Student: The target is a ParB/RepB/Spo0J family partition protein from Actinomycetes, with this sequence: MDHATVLDGALLRIPTRHVHPGPNARGQVGDVSELAVSISAIGQQVPLIVEQIGPDRYQVIDGHRRLSAAKLADLPTVDAVLRRSPGPAERIIRQLAMHAQSRSFDPIAEARALHHLMWDLRLGREQIARLVGKSPAWVRDRIGLLQLTEQEQAEVARGGMPLVAAQSAVRQRRQDRDGVPAPTVRSRSRRHCSTCTCEVA

The starting design is a minibinder of 86 residues: SIEEFEAFSKKAFWDTLFIEDPEIMALSEEMHRLLAEHSEIAQLIKIDPDMREEFERELAEVMRKAGEVVARYKEALAEWRRRQRQ

This is the structural model for those sequences.
Amino acid sequence: MDHATVLDGALLRIPTRHVHPGPNARGQVGDVSELAVSISAIGQQVPLIVEQIGPDRYQVIDGHRRLSAAKLADLPTVDAVLRRSPGPAERIIRQLAMHAQSRSFDPIAEARALHHLMWDLRLGREQIARLVGKSPAWVRDRIGLLQLTEQEQAEVARGGMPLVAAQSAVRQRRQDRDGVPAPTVRSRSRRHCSTCTCEVA
Amino acid sequence: SIEEFEAFSKKAFWDTLFIEDPEIMALSEEMHRLLAEHSEIAQLIKIDPDMREEFERELAEVMRKAGEVVARYKEALAEWRRRQRQ
Repeated sequence: MDHATVLDGALLRIPTRHVHPGPNARGQVGDVSELAVSISAIGQQVPLIVEQIGPDRYQVIDGHRRLSAAKLADLPTVDAVLRRSPGPAERIIRQLAMHAQSRSFDPIAEARALHHLMWDLRLGREQIARLVGKSPAWVRDRIGLLQLTEQEQAEVARGGMPLVAAQSAVRQRRQDRDGVPAPTVRSRSRRHCSTCTCEVA
Repeated sequence: SIEEFEAFSKKAFWDTLFIEDPEIMALSEEMHRLLAEHSEIAQLIKIDPDMREEFERELAEVMRKAGEVVARYKEALAEWRRRQRQ
């Protein structure tokens, strides 16, 4: 979305070795000898269109023949326009940020989206927290809800179990598993345990 | 293997979710970073097979680092658990 206007992204000059072909480039590239000669003689006239896929890594969206020709001509750099398309991670982040700015609607759905961002889309916990406007602790506690049983998750989603109680139950179950001594608690901890029914391992 | 490393990293994430030991937290984050790096490089092999040899060297280095992180994580977690039982 940052460079959401079509084709009017920044013009970049990037090392040719950092530019990689798109998914179906093999079927789109034939003999580029004449194009390579032209580029050598008069320079690159049309920039590539690329997407950044990592640090110092770009993938061609348009211009596969020009990339091949530039490599054949041994150009050390190529001109490219950076195009951004919202990917699955960006769409999920925007939804989560909107919910974080307004009333939460389903903390279990949020937990699943955060887990998906982390493990399927490989974003870091601190990165996610910054992007959605929350703390890393908030992300931890939200994802922790997925340690509840499916029935408990359904109760949280329906508003039948208070969120604070659910999060406390998850933390207590993990502490019990790790051998962390339960704090000496007068009545609060027992009342929470009774209320949460959190004796399961 | 990468599959074993991913399974280990996921288990470690859940096992240490509420552990606030700085070293364990850093090791868990490094496991996740290495998984992300591996996934990126593996995708590049599919995208640009002409550079496969270079990318395979990068994957091997990621896996070497993964082994080191896993080894240190096991030690750090065991040390932390011993401290908790005291």

Where on the target does it sit?

Tutor: Mainly on a helical surface, where the target's H115, M118, W119 and I143 lie among the arginines R122, R140 and R174. It also reaches a second patch around the target's H20 and R57. All the structures and outcomes here come from computation rather than measurement.

Student: The first round is E40K, in binder helix 2, where E40 forms a salt bridge with the target's R57. Is it harmful or helpful?

Tutor: Neither, by prediction, so the starting sequence remains the working design. K40 rests against the target's I53, and binder S39 gains a hydrogen bond to the target's R122. The old salt bridge seems dispensable.

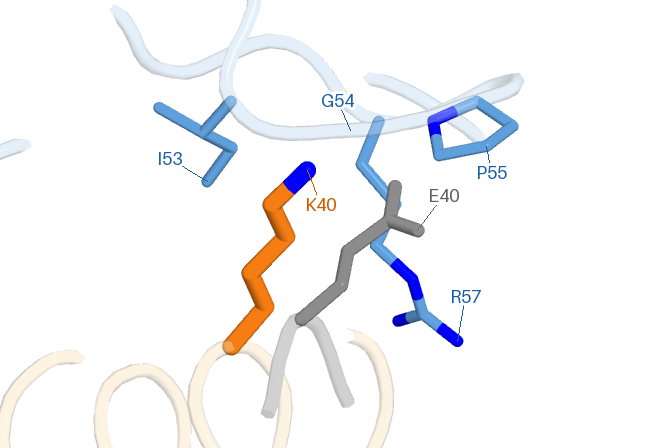
E40K near the target's I53 and R57, with the old side chain gray, the new one orange and target residues blue. These views use one predicted model apiece and draw its polar contacts as dashes; only those that persist from model to model count as bonds in the text.

Student: In the same helix, I47 lies against the target's P21 and Q59. Does I47F reduce affinity?

Tutor: No, predicted affinity stays about the same, and the mutation is dropped. The ring settles on the target's G22 and P23, while neighboring contacts come and go, perhaps cancelling out.

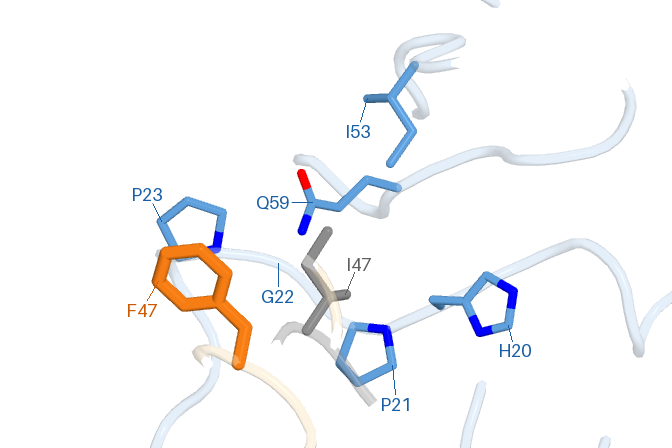
I47F with the target's P21, G22, P23 and Q59.

Student: W14, in binder helix 1, touches the target's H115, I143 and Q147 and has a backbone hydrogen bond to R174. Tell me what W14Y does to affinity.

Tutor: Raises it, in the model, so Y14 enters the working design. Tyrosine keeps the packing partners and adds a hydrogen bond to H115, while binder L17 now reaches the target's I143. A smaller ring with a hydroxyl probably suits this partly polar spot better.

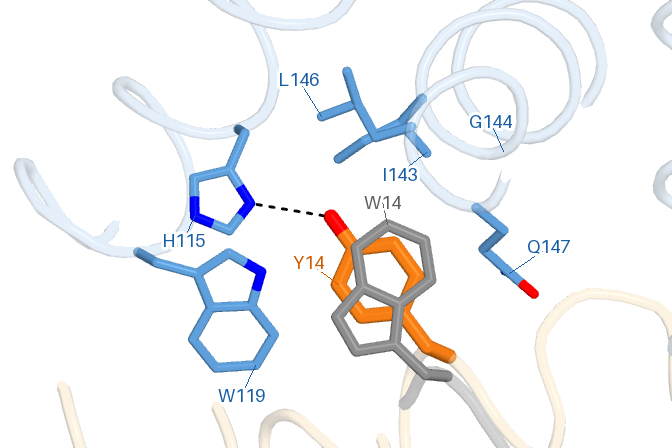
W14Y among the target's H115, I143 and Q147.

Student: Next door, binder D15 has salt bridges with the target's R174 and R177, plus a backbone hydrogen bond to R174. Is D15W harmful or helpful?

Tutor: Very harmful, the prediction says, and D15 stays. The binder can no longer be placed reliably, so there are no new contacts to trust. Losing a negative charge beside arginines is a plausible cause, and the added bulk may contribute.

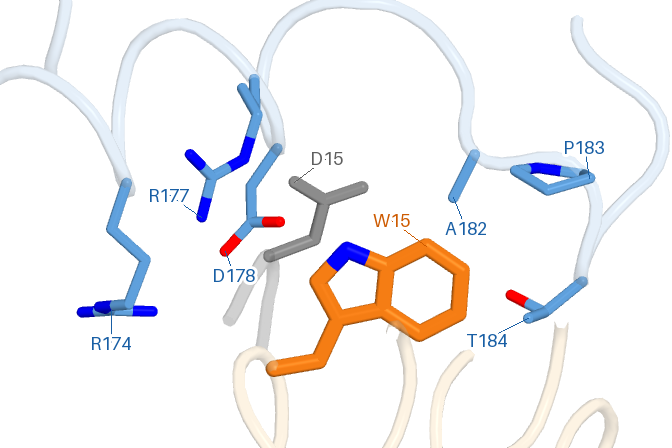
D15W with the target's R174, R177 and D178.

Student: K11, also in helix 1, has no lasting contact with the target. Does K11Q reduce affinity?

Tutor: Yes, predicted affinity falls sharply, so K11 is kept. Q11 only grazes the target's R174 and R177, and binder Y14 loses its hydrogen bond and packing with the target's H115. The lysine may help position the helix indirectly, though its own contacts don't explain the result.

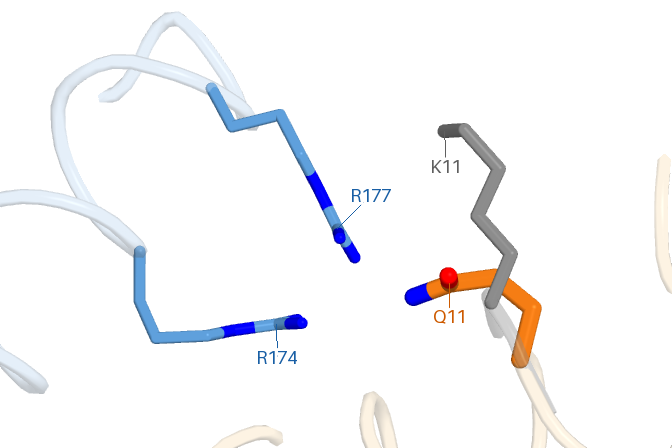
K11Q near the target's R174 and R177.

Student: Back to binder D15, paired with the target's R174 and R177. What does D15Q do to affinity?

Tutor: Lowers it greatly, as computed, and is discarded. Again no dependable binding arrangement emerges. Glutamine is polar and much smaller than tryptophan, which points toward the missing charge as the shared problem.

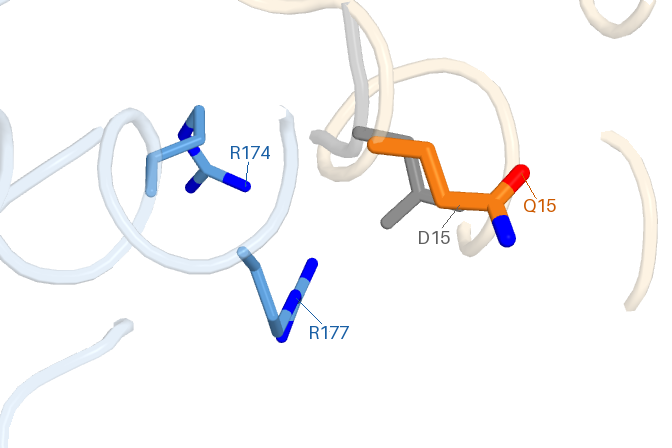
D15Q beside the target's R174 and R177.

Student: Q43, in binder helix 2, makes no consistent contact with the target. Is Q43R harmful or helpful?

Tutor: Helpful, according to the prediction, and R43 joins Y14 in the working design. The arginine merely brushes the target's I53, so the contacts leave this gain unexplained.

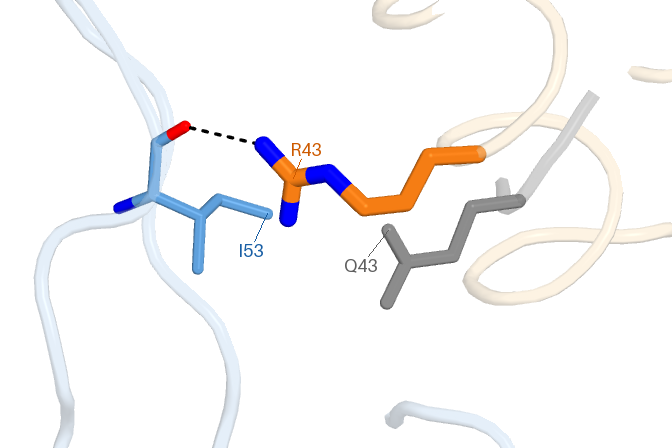
Q43R with the target's I53.

Student: E20, in the loop after binder helix 1, now has only a faint contact with the target's R140. Does E20D reduce affinity?

Tutor: No, modelled affinity is about level, and E20 stays. The shorter aspartate holds no regular contact with the target, but there was probably little to lose.

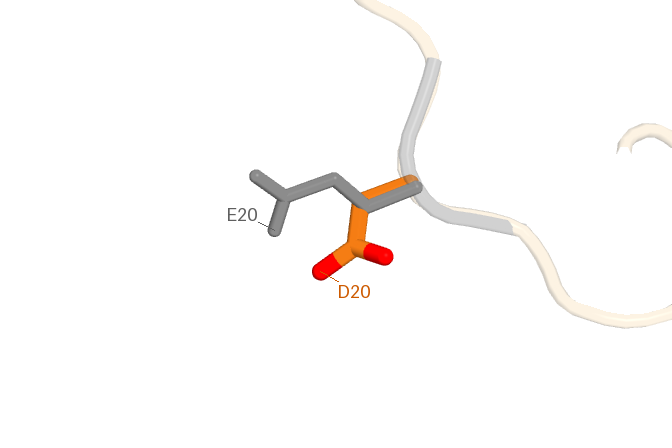
E20D, with the old binder laid onto the new pose and no target residue close enough to draw.

Student: With R43 in place, binder D15 still forms a salt bridge with the target's R174. Tell me what D15Q does in this setting.

Tutor: It lowers predicted affinity steeply and is left out. Q15 hardly reaches R174, and binder S39 loses its hydrogen bond to the target's R122. Binder F55 and E58 gain contacts on the second patch, apparently too little to compensate.

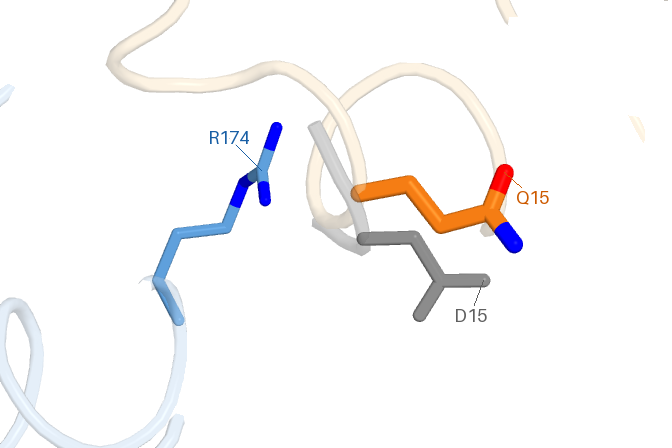
D15Q next to the target's R174.

Student: S9, in binder helix 1, sits against the target's W119. Is S9Q harmful or helpful?

Tutor: Harmful, in the model, so S9 remains. Q9 still lies on W119, and binder E20 even gains a salt bridge with the target's R140. A small side chain may fit better beside the ring, but the contacts show no clear cause.

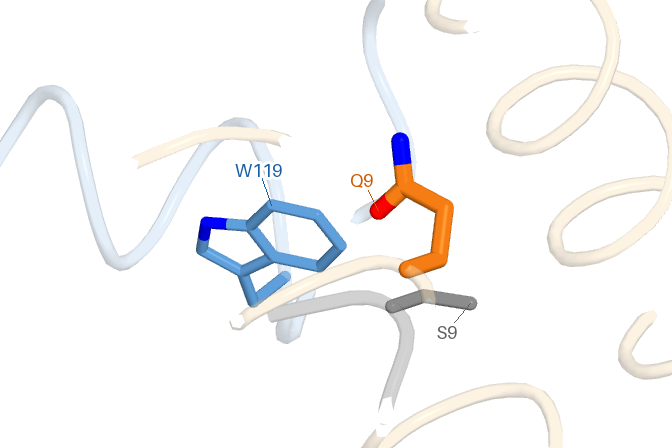
S9Q beside the target's W119.

Student: Binder K10 leans on that same W119. Does K10Q reduce affinity?

Tutor: Yes, a large drop is predicted, and K10 is retained. The modelled complex becomes too uncertain to read. Lysine can lay its long chain along an aromatic ring and attract the ring's face with its positive charge, which may be what glutamine fails to replace.

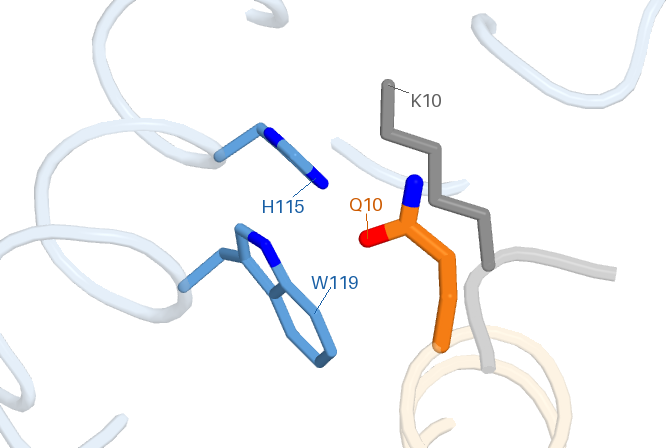
K10Q with the target's H115 and W119.

Student: L17, in the binder's loop, nestles against the target's R140 and I143. What does L17V do to affinity?

Tutor: Lowers it, by prediction, so leucine stays. V17 makes only glancing contacts with the target's R140, D141, G144, V170 and R171. Binder Y14 parts from the target's H115, and binder F18 from R140. Valine is probably too short to fill leucine's place.

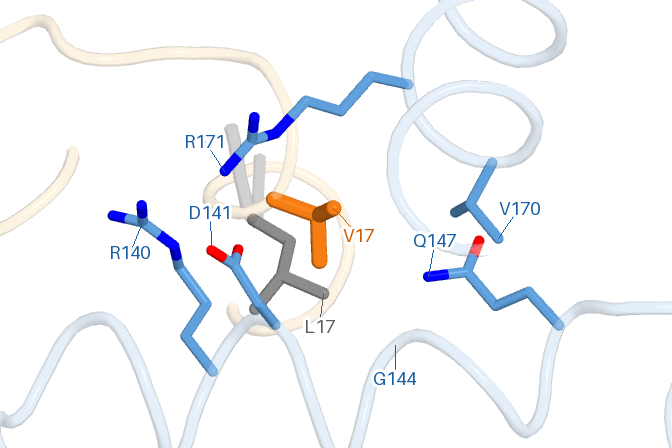
L17V near the target's R140, G144 and V170, with the old binder laid onto the new pose.

Student: D15S puts a small polar residue where the binder has its salt bridge to the target's R174. Harmful or helpful?

Tutor: Strongly harmful, as modelled, and not adopted. S15 makes a backbone hydrogen bond to R174, but the salt bridge is gone. Large, medium and small neutral replacements all fare badly, which suggests that the charge is what matters.

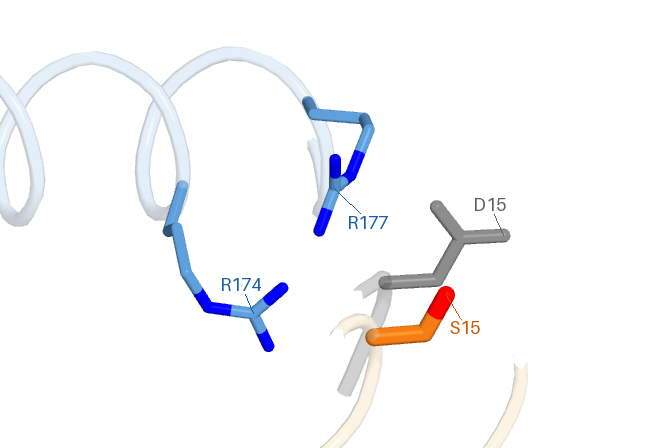
D15S with the target's R174 and R177.

Student: S39, in binder helix 2, hydrogen-bonds to the target's R122. Does S39D reduce affinity?

Tutor: No, it raises predicted affinity, and the working design now carries D39 with Y14 and R43. The aspartate rests against R122 and forms a salt bridge with it. A charged partner likely suits that arginine better than a neutral hydroxyl does.

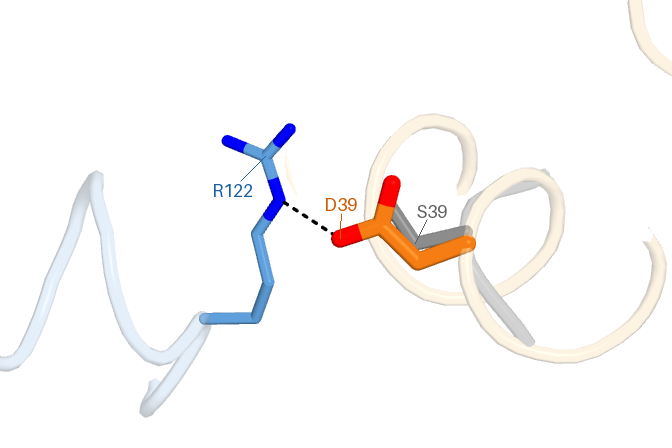
S39D beside the target's R122, with the old binder laid onto the new pose.

Student: Binder K11 still has no regular partner on the target. Tell me what K11L does to affinity.

Tutor: Lowers it a great deal, in the prediction, so K11 stays. L11 skims the target's R174 and the binder shifts. Its F13 and T16 gain contacts with the target's R140, but its Y14 leaves the target's H115 and its L17 leaves I143. As with glutamine, removing the lysine seems to unsettle nearby contacts.

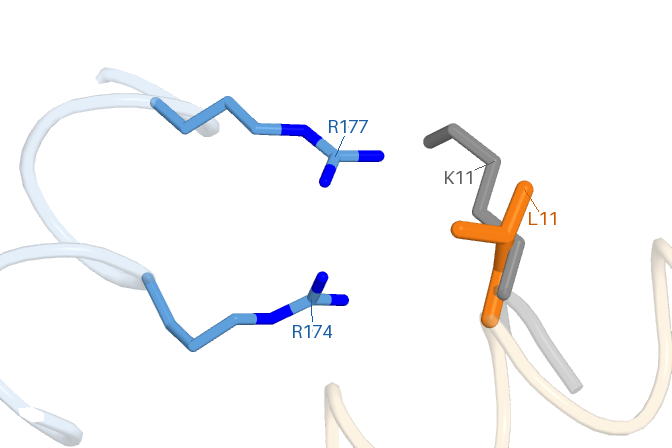
K11L near the target's R174 and R177, with the old binder laid onto the new pose.

Student: Binder L17 lies on the target's R140 and I143 in the working design. Is L17H harmful or helpful?

Tutor: Very harmful, by computation, and it is set aside. H17 touches the target's R140 and G144 and hydrogen-bonds to Q147 and the backbone of R140. Yet, as with valine, the I143 contact disappears and binder F18 comes off R140. New polar bonds apparently cannot replace leucine's hydrophobic fit.

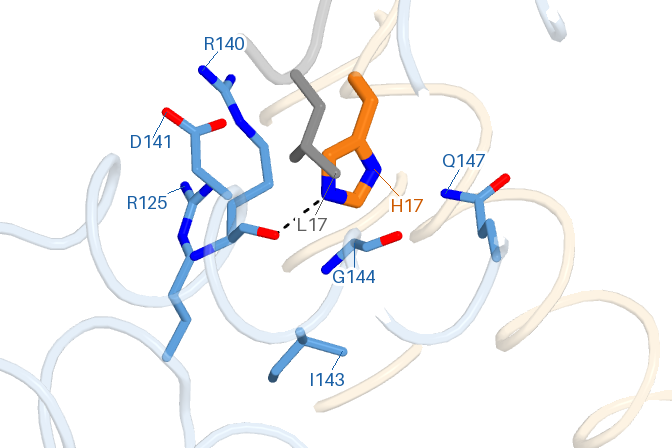
L17H among the target's R140, I143, G144 and Q147.

Student: Now K11Q is made with R43 and D39 present, the lysine again lacking a stable target contact. Does it reduce affinity?

Tutor: Yes, expected affinity drops heavily, and the working design is unchanged. Q11 lightly meets the target's R174 and R177, and the binder moves, bringing its D15 near the like-charged D178 of the target. Binder L17 loses the target's I143, and Y14 loses H115, as it does with every replacement tried for K11. That supports an indirect role for the lysine.

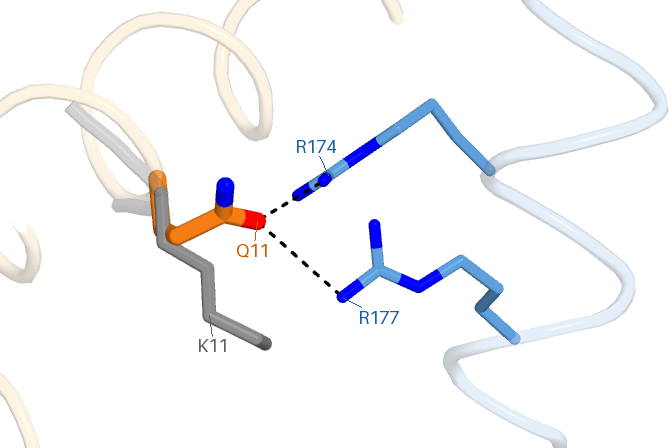
K11Q near the target's R174 and R177, with the old binder laid onto the new pose.

Student: Which design comes out best overall?

Tutor: W14Y/S39D/Q43R, which is predicted to bind far better than the start and has a confidently modelled interface. Its sequence is: SIEEFEAFSKKAFYDTLFIEDPEIMALSEEMHRLLAEHDEIARLIKIDPDMREEFERELAEVMRKAGEVVARYKEALAEWRRRQRQ

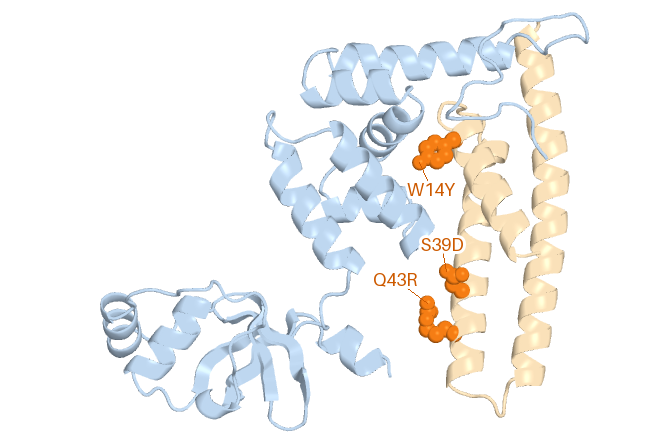
The whole final complex, with the target pale blue, the binder pale orange and the side chains that differ from the start as orange spheres.

Student: So what does this target want from a binder?

Tutor: The predictions favor close packing on the target's W119 and I143. The binder's S9, K10, F13, H32 and L35 surround W119, and its F13, Y14 and L17 cover I143. Among the side chains tried, the preferences are a small serine at 9, lysine at 10, leucine at 17, and at 14 a tyrosine that can hydrogen-bond to the target's H115. Binder F18 adds packing around the target's V170, though it, F13, H32 and L35 are never mutated, so their importance is inferred from contacts alone.

Around that core, the predictions favor acidic residues facing the target's arginines, especially D15 toward R174 and D39 toward R122. They also favor the binder's K11 and R43, although neither has a firm contact, while the mutations at 40 and 47, on the second patch, make little difference. They argue against neutralizing binder position 15, replacing the lysines at 10 and 11, enlarging 9, or exchanging leucine at 17 for something shorter or more polar.